User: The target is Sensor of ECF-type sigma factor, from a Bacteroidota bacterium.
Target sequence: MKIYHIATLILLTLAGILRTGAQQPDEFPETDRMDRLNAQKIAFFTNRMQLTPEESEKFWPVYNEYQKKRTDIQEQRRQLQVRYAREQSKLNDAEILQMTDQFIELQVEETELAREYHEKFKQVLPIRKVLRLYHTENQYKTFLLRQLRERAANIRQGPRR
Starting binder, a 64-residue minibinder: DDDDDDELSEEGFKKEIDEVAELLIEIKNDPDVSDEDKEEVLEMLEIMAKSYDEFITLYDIFKN

In silico complex, binder last:
Amino acid sequence: MKIYHIATLILLTLAGILRTGAQQPDEFPETDRMDRLNAQKIAFFTNRMQLTPEESEKFWPVYNEYQKKRTDIQEQRRQLQVRYAREQSKLNDAEILQMTDQFIELQVEETELAREYHEKFKQVLPIRKVLRLYHTENQYKTFLLRQLRERAANIRQGPRR
Amino acid sequence: DDDDDDELSEEGFKKEIDEVAELLIEIKNDPDVSDEDKEEVLEMLEIMAKSYDEFITLYDIFKN
């Protein structure tokens, strides 16, 4: 069984089985979709990294803290990209200088964050599973892209999707 | 390399990004695609792009 199929089945189970049974509350706010995608990520990582329950209990708080900080840095980088795309003809050289300095500073911050959390991951996981974490992150990006591709292809093929 | 499909090369990942971008443009411009389906794709892209910089281009293509 391919790992993509395992992660897909887990997502479908969380969305379908947990929510469909004998009761169907009006339960799909936008935060609910985020919770289901987070559950998918947890299942994907747990399976690929072969986390024990004890390792999971220690790992996830550290990883979630790391991801919140990384997401904040990436959002700041996105805001700079949006500003440049919309305002480039209006920006003077001093403003562009400031923006390019900020791009580099955000890269430095992200790298320093990764180095800090590498030390924390080593404290809660065996080193082989720290390596698996980094492979799993790349595999998860590929999984998300292919999941989107599959959904887009299904929408494209017909109105009964 | 596809033999190590758990980990794409940087070039392979970029190629798949480009292929998905073409699909997204087709869906965005297709009047037969429901607003609900377009909104679902947009939400997937927003979450993906918030989590990973590599998806920002796809989000921008579909949103605009």
């Amino acid at each position: 069984m391919k790992i993509y199929h395992i992660a897909t089945l887990i997502l479908l189970t969380l969305a379908g089985i947990l929510r469909t049974g004998a009761q169907q509350p009006d339960e799909f706010p936008e935060t609910d979709r985020m919770d289901r995608l987070n559950a998918q990520k947890i299942a994907f990582f747990t399976n690929r990294m072969q986390l024990t329950p004890e390792e999971s209990e220690k790992f996830w708080p550290v990883y979630n803290e790391y991801q919140k900080k990384r997401t904040d840095i990436q959002e700041q980088r996105r805001q700079l990209q949006v500003r440049y795309a919309r305002e480039q003809s209006k920006l003077n050289d001093a403003e562009i200088l400031q923006m390019t300095d900020q791009f580099i500073e955000l890269q430095v911050e992200e790298t320093e964050l990764a180095r800090e959390y590498h030390e924390k991951f080593k404290q809660v996981l065996p080193i082989r599973k720290v390596l698996r974490l980094y492979h799993t992150e790349n595999q998860y990006k590929t999984f998300l892209l292919r999941q989107l591709r599959e959904r887009a292809a299904n929408i494209r093929q017909g109105p009964r999707r | 390399d596809d033999d190590d499909d758990d980990e794409l090369s940087e070039e392979g990942f970029k190629k798949e990004i480009d292929e998905v971008a073409e699909l997204l443009i087709e869906i965005k411009n297709d009047p037969d695609v429901s607003d609900e389906d377009k909104e679902e794709v947009l939400e997937m892209l927003e979450i993906m792009a918030k989590s990973y910089d590599e998806f920002i281009t796809l989000y921008d293509i579909f949103k605009n």
All structures and binding effects here are computed, not measured. The first variant combines four mutations in the binder: isoleucine in place of Asp5, histidine in place of Glu16, aspartate in place of Glu19 and arginine in place of Glu43. How does it fare?

Reply: It comes out behind in the prediction, so the starting design stays the current lead. Glu16 forms salt bridges with the target's Arg146 and Arg149, and His16 keeps only a hydrogen bond to Arg149. Asp19 loses Glu19's salt bridge with Arg149, perhaps because its side chain is shorter. Arg43 puts a positive charge near the target's Arg33, where Glu43 made a salt bridge. Ile5 does gain packing on the target's Thr142. The four changes can't be separated.

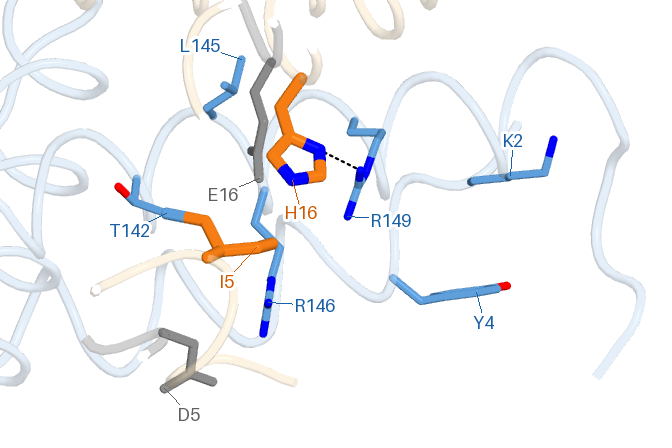
Binder mutations histidine in place of Glu16 and isoleucine in place of Asp5, with the old side chains gray, the new ones orange and target residues including Thr142, Arg146 and Arg149 blue. Each close-up shows one of several predicted models, with close polar atoms joined by dashes; the text goes by what most predictions agree on, which may be fewer bonds.

User: What about arginine in place of Glu16, serine in place of Asp37, arginine in place of Glu40 and serine in place of Asp53, all on the current lead?

Reply: This variant is computed to be unfavorable and is dropped. In the lead, all four residues form salt bridges with target arginines: Glu16 with Arg146 and Arg149, Asp37 and Glu40 with Arg151, and Asp53 with Arg77. The variant loses every one. Arg16 now sits near Arg149 and Arg40 near Arg33, like charge beside like. Lost attraction plus new repulsion probably explains the result, though not how much each mutation contributes.

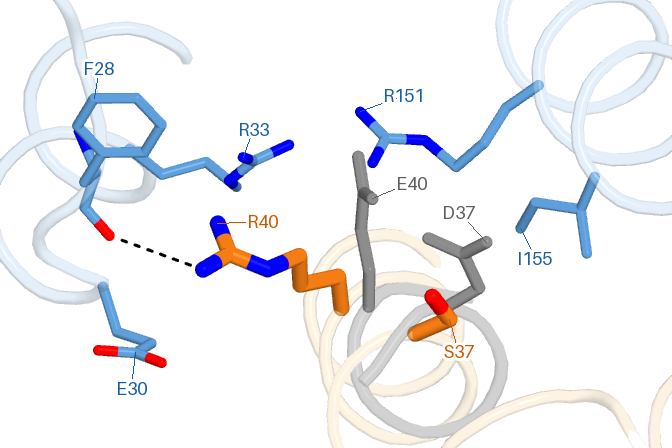
Binder mutations arginine in place of Glu40 and serine in place of Asp37, shown with target residues including Arg33, Arg151 and Ile155.

User: Next, tyrosine in place of Asp5, lysine in place of Glu16, valine in place of Ile17 and serine in place of Tyr52.

Reply: Predicted affinity falls, and the current lead stands. Tyr52 packs on the target's Tyr140, Lys141 and Leu144 and hydrogen-bonds to Lys41; Ser52 leaves only slight contact with Gln74 and Lys141. Lys16 swaps a salt bridge for like charge near Arg149. Val17 still packs on Leu145, and Tyr5 finds no steady partner. The likeliest costs are the lost aromatic ring and the reversed charge, but the variant doesn't isolate either.

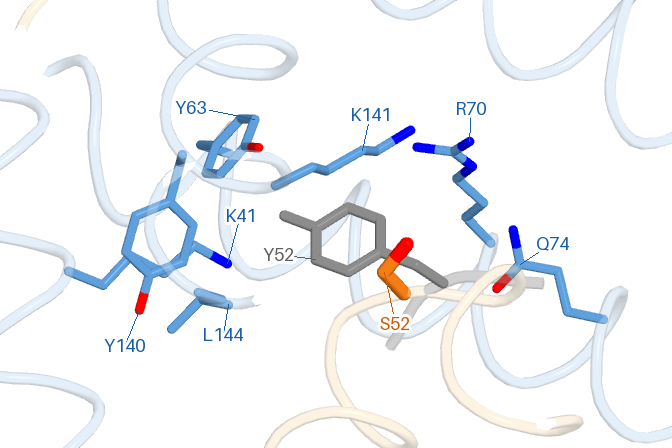
Binder mutation serine in place of Tyr52, shown with target residues including Lys41, Tyr140, Lys141 and Leu144.

User: Now a single mutation: glutamate in place of Phe55.

Reply: It comes out far behind in the prediction, and the lead keeps Phe55. That phenylalanine packs on the target's Lys141, Leu144 and Leu145. Glu55 keeps only a slight contact with Lys141, and the modelled pose shifts. With nothing else mutated, the large loss belongs to this position. A charged side chain is presumably a poor partner for the two leucines, even with a lysine nearby.

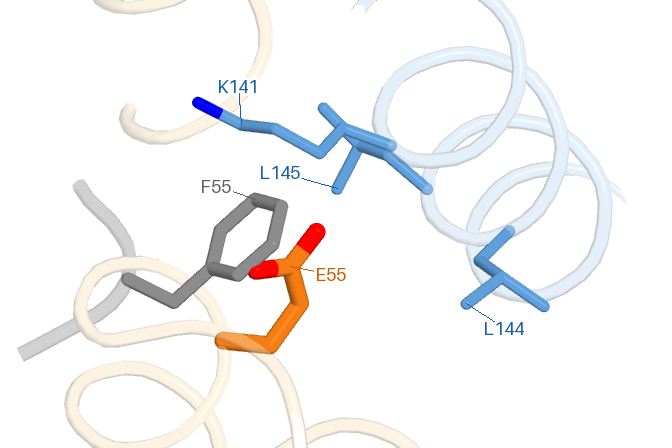
Binder mutation glutamate in place of Phe55, shown with the target's Lys141, Leu144 and Leu145.

User: And isoleucine in place of Val20, glycine in place of Ala49, threonine in place of Ser51 and glutamate in place of Ile56?

Reply: The set is computed to be unfavorable, so none of it is carried forward. Ile20 packs on the target's Leu145, Leu148 and Arg149 just as Val20 does, and Thr51 has the same slight contacts as Ser51. The differences lie elsewhere: residue 49 loses its backbone hydrogen bond to Arg78, and Glu56 loses Ile56's packing on that same arginine. Weaker contact around Arg78 may be the reason, with the share of each mutation unknown.

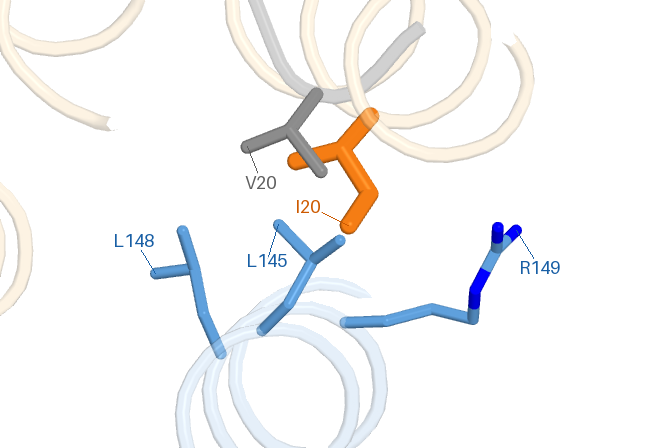
Binder mutation isoleucine in place of Val20, shown with the target's Leu145, Leu148 and Arg149.

User: Glu16 again, this time alone: tyrosine in its place?

Reply: Predicted affinity is essentially unchanged, and the lead keeps Glu16. Tyr16 gives up the salt bridges with the target's Arg146 and Arg149 but packs on both, and on Leu145 as well. Glu26 also loses its packing on Arg156. The ring's broader packing plausibly makes up for the lost charge pairing, so this position doesn't strictly require an acid.

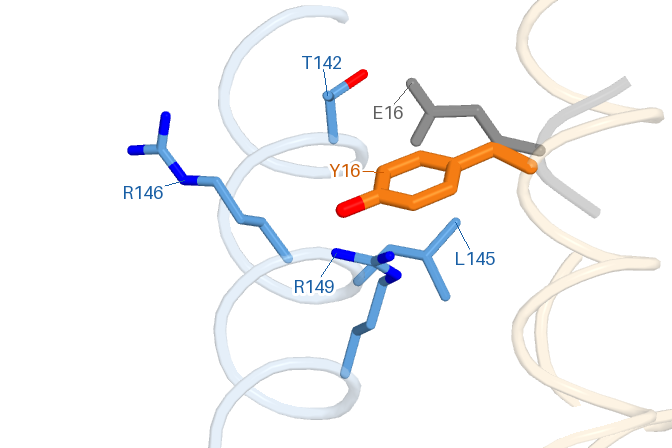
Binder mutation tyrosine in place of Glu16, shown with target residues including Leu145, Arg146 and Arg149.

User: How about serine in place of Asp2?

Reply: It comes out level with the current lead, which is left as it was. Asp2 has no steady contact with the target, and Ser2 only grazes Arg48. With so little contact before or after, a flat result is unsurprising.

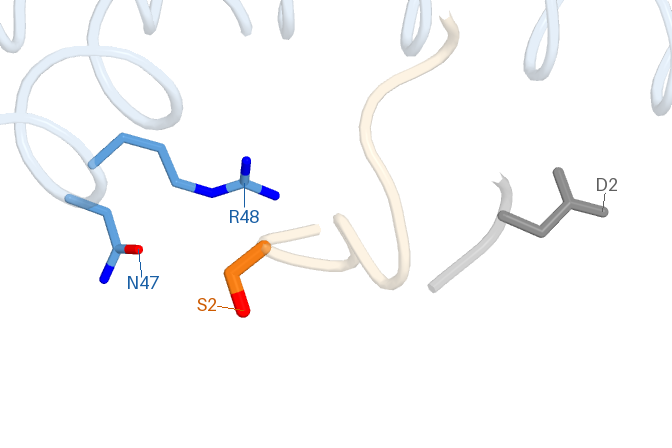
Binder mutation serine in place of Asp2, shown with the target's Asn47 and Arg48.

User: Back to Phe55, with tyrosine in its place?

Reply: The prediction shows no real difference, and Phe55 stays. Tyr55 still packs on the target's Lys141 and Leu145, loses its packing on Leu144, and gains a side-chain hydrogen bond to the backbone of Lys141. Both side chains are aromatic, so most of the packing survives, and the new bond may offset the rest.

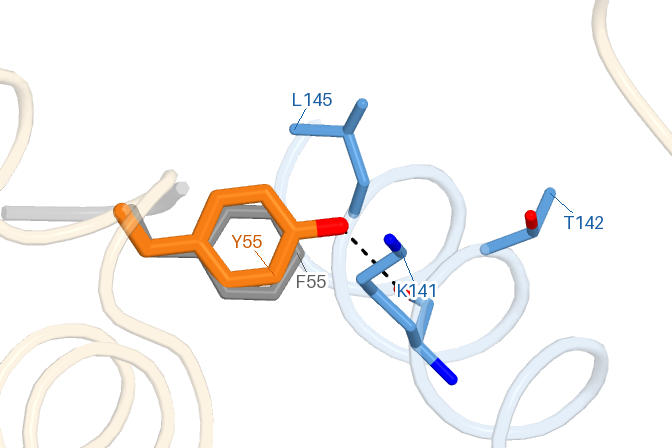
Binder mutation tyrosine in place of Phe55, shown with the target's Lys141, Thr142 and Leu145.

User: Then four together: tyrosine in place of Ile17, lysine in place of Glu40, aspartate in place of Met44 and leucine in place of Asp53.

Reply: This variant comes out behind in the prediction and is set aside. Asp44 does gain salt bridges with the target's Arg33 and Arg151, but Met44's packing on Leu148 goes, and Asp37 loses its own salt bridge with Arg151. Lys40 and Leu53 give up salt bridges with Arg151 and Arg77, and Tyr17 touches Leu145 only lightly. The new charge pairs apparently don't cover these combined losses.

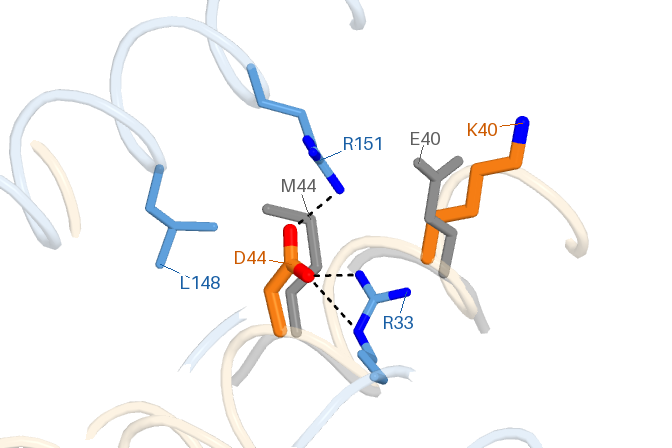
Binder mutations aspartate in place of Met44 and lysine in place of Glu40, shown with the target's Arg33, Leu148 and Arg151.

User: Phenylalanine in place of Ile47, on its own?

Reply: Predicted affinity rises, and Phe47 becomes part of the current lead. Ile47 packs on the target's Met34 and Leu37; Phe47 holds both and adds Asn38 and Leu144. The modelled pose shifts too, with Met44 gaining packing on Gln147 while Glu26 loses its packing on Arg156. The larger aromatic side chain probably fills this greasy patch more fully.

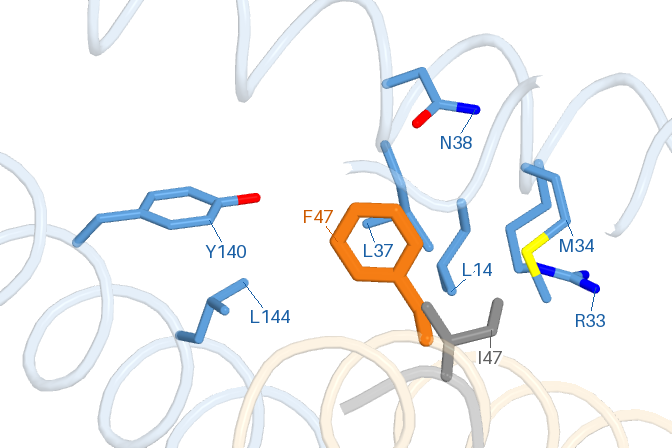
Binder mutation phenylalanine in place of Ile47, shown with target residues including Met34, Leu37, Asn38 and Leu144.

User: With Phe47 in place, try tyrosine in place of Asp5, serine in place of Asp30, glutamine in place of Ser51 and glutamate in place of Asp53.

Reply: The combination is computed to be favorable, so all four mutations join Phe47 in the current lead. Tyr5 now packs on the target's Gln139, which Asp5 only grazed. Gln51 packs on Lys41 and hydrogen-bonds to it, replacing a backbone hydrogen bond from Ser51 to Arg70. Glu53 keeps Asp53's contacts: packing on Gln74, a salt bridge with Arg77 and an unhelpful closeness to Glu110. Residue 30 has no steady contact either way. The new contacts at 5 and 51 are the likeliest source of the gain, but no single mutation can claim it.

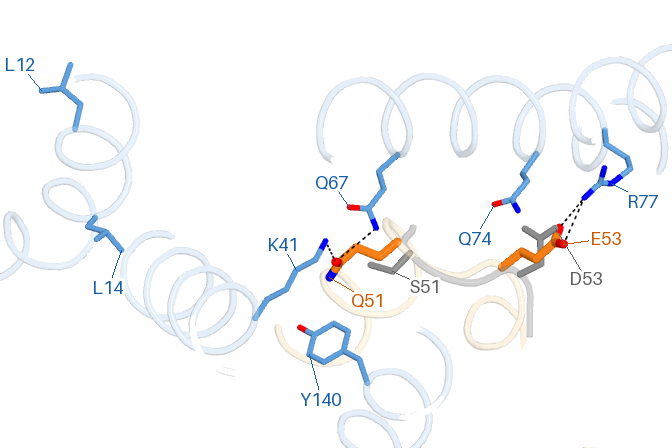
Binder mutations glutamine in place of Ser51 and glutamate in place of Asp53, shown with target residues including Lys41, Gln74 and Arg77.

User: Does Phe47 still matter in this new background? Put isoleucine in place of Phe47.

Reply: The variant comes out behind in the prediction, so Phe47 stays. Ile47 still packs on the target's Met34 and Leu37 but loses Asn38 and Leu144. Nearby, Glu46 loses its packing on Met34, and Gln51 its packing on Lys41. New contacts appear as well, including a hydrogen bond from Tyr52 to Glu137, yet they don't seem to compensate. The smaller side chain is again the weaker choice.

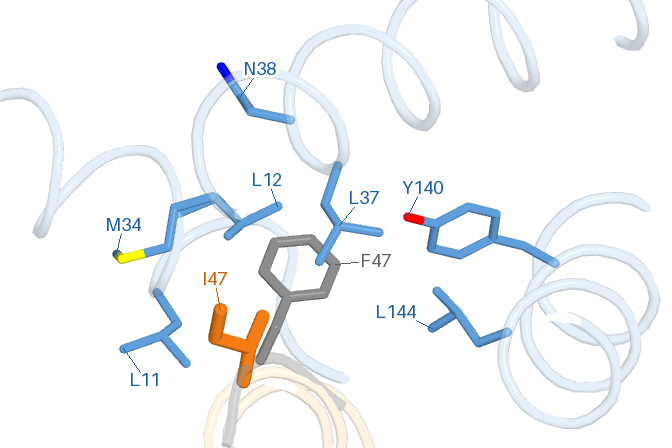
Binder mutation isoleucine in place of Phe47, shown with target residues including Met34, Leu37, Asn38 and Leu144.

User: What if isoleucine in place of Phe47 comes with leucine in place of Met48, threonine in place of Gln51 and phenylalanine in place of Tyr52?

Reply: Predicted affinity falls by a large margin, and the current lead is unchanged. Ile47 now packs only on the target's Met34, and Thr51 loses both the packing on Lys41 and the hydrogen bond to it. Leu48 and Phe52 keep the packing of the residues they replace. The pose also shifts, and Glu16 loses its salt bridge with Arg149. The losses at 47 and 51 probably matter, though the contacts don't fully account for so large a drop.

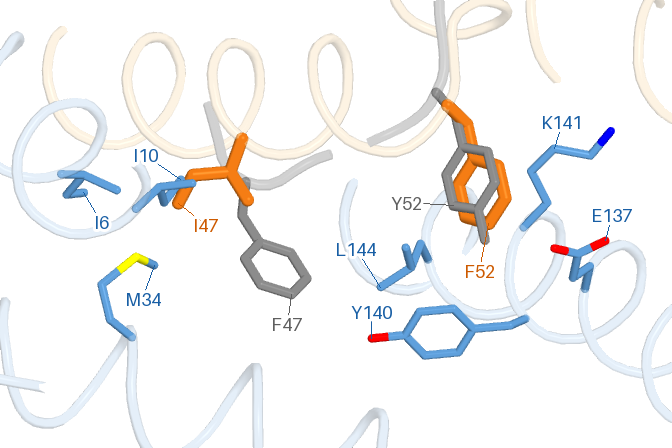
Binder mutations phenylalanine in place of Tyr52 and isoleucine in place of Phe47, shown with target residues including Met34, Tyr140, Lys141 and Leu144.

User: And glutamate in place of Gly12?

Reply: It is computed to be neutral, and the lead keeps Gly12. Neither residue makes steady contact with the target, so the interface has little reason to respond.

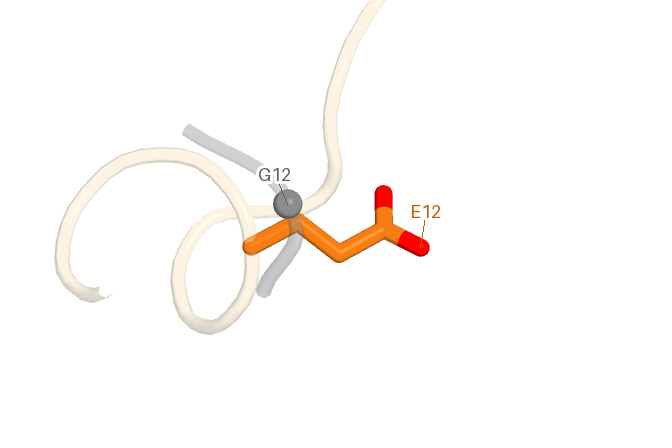
Binder mutation glutamate in place of Gly12, with no target residue close enough to be drawn.

User: Next: valine in place of Tyr5, arginine in place of Glu7, methionine in place of Phe47 and aspartate in place of Glu53.

Reply: The variant is computed to be unfavorable and is not kept. Val5 loses Tyr5's packing on the target's Gln139, and Arg7 loses Glu7's packing on Asn138 and Gln139. Met47 packs on Leu37 alone, where Phe47 reaches Met34, Asn38 and Leu144 too. Asp53 keeps the salt bridge with Arg77 and is no longer close to Glu110. The reduced packing at 5, 7 and 47 is the likely cause, with the shares unresolved.

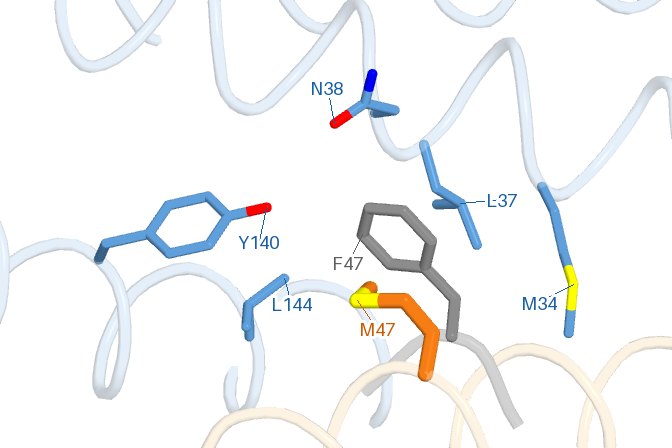
Binder mutation methionine in place of Phe47, shown with target residues including Met34, Leu37, Asn38 and Leu144.

User: Finally, alanine in place of Asp4, tyrosine in place of Leu8, threonine in place of Glu53 and methionine in place of Phe55?

Reply: It comes out behind in the prediction, and the current lead holds. Thr53 still packs on the target's Gln74 but can't form the salt bridge with Arg77. Met55 loses packing on Leu144, and Tyr8 loses packing on Arg146. Ala4 gives up only a slight contact with Arg48. The missing charge pair and thinner packing both fit the result, but can't be told apart.

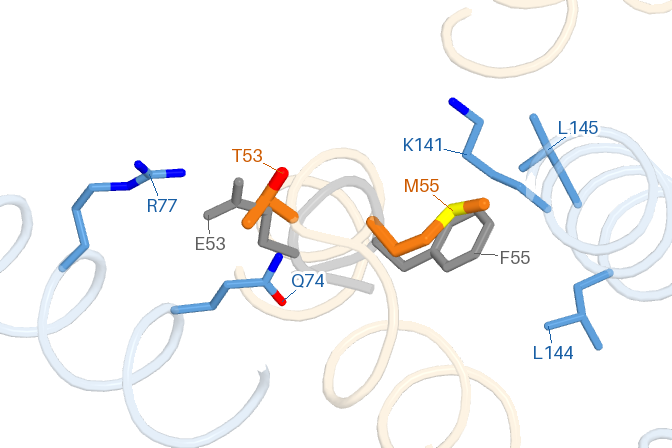
Binder mutations methionine in place of Phe55 and threonine in place of Glu53, shown with target residues including Gln74, Arg77, Lys141, Leu144 and Leu145.

User: Which design is best overall, then?

Reply: The lead carrying Tyr5, Ser30, Phe47, Gln51 and Glu53 is the best, and its predicted affinity is far above that of the starting design.
Final binder: DDDDYDELSEEGFKKEIDEVAELLIEIKNSPDVSDEDKEEVLEMLEFMAKQYEEFITLYDIFKN

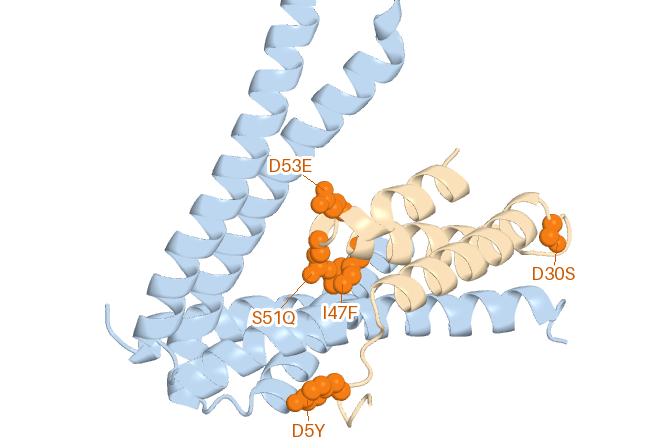
The whole final complex, with the target pale blue, the binder pale orange and the side chains that differ from the start as orange spheres.

User: So what does this target want from a binder?

Reply: The predictions favor a greasy, partly aromatic core ringed by acids. At position 47, phenylalanine is the best supported choice: isoleucine alone is worse, and methionine falls short within a combination. Position 55 needs an aromatic; phenylalanine and tyrosine score alike, while glutamate alone is very costly. Tyr52 also packs in this core, but its replacements were only tried in combinations.

Around the core, the target's many arginines favor acids at binder positions 19, 37, 40, 43 and 53. Mutations that lose those salt bridges appear only in losing combinations, so the cost of each is uncertain. At 53, aspartate and glutamate make the same salt bridge, and neither is shown to be better. Position 16 takes glutamate or tyrosine equally well, while lysine and arginine there bring like charge close to Arg149. Tyr5 and Gln51 look promising, but their gain came as part of a group, and Tyr5 found no steady contact in an earlier variant. Positions 2 and 12 barely matter for the interface.

What to avoid, then, is a charge within the leucine-lined core, a positive side chain facing the arginines, and a smaller or thinner residue where an aromatic ring fills the surface.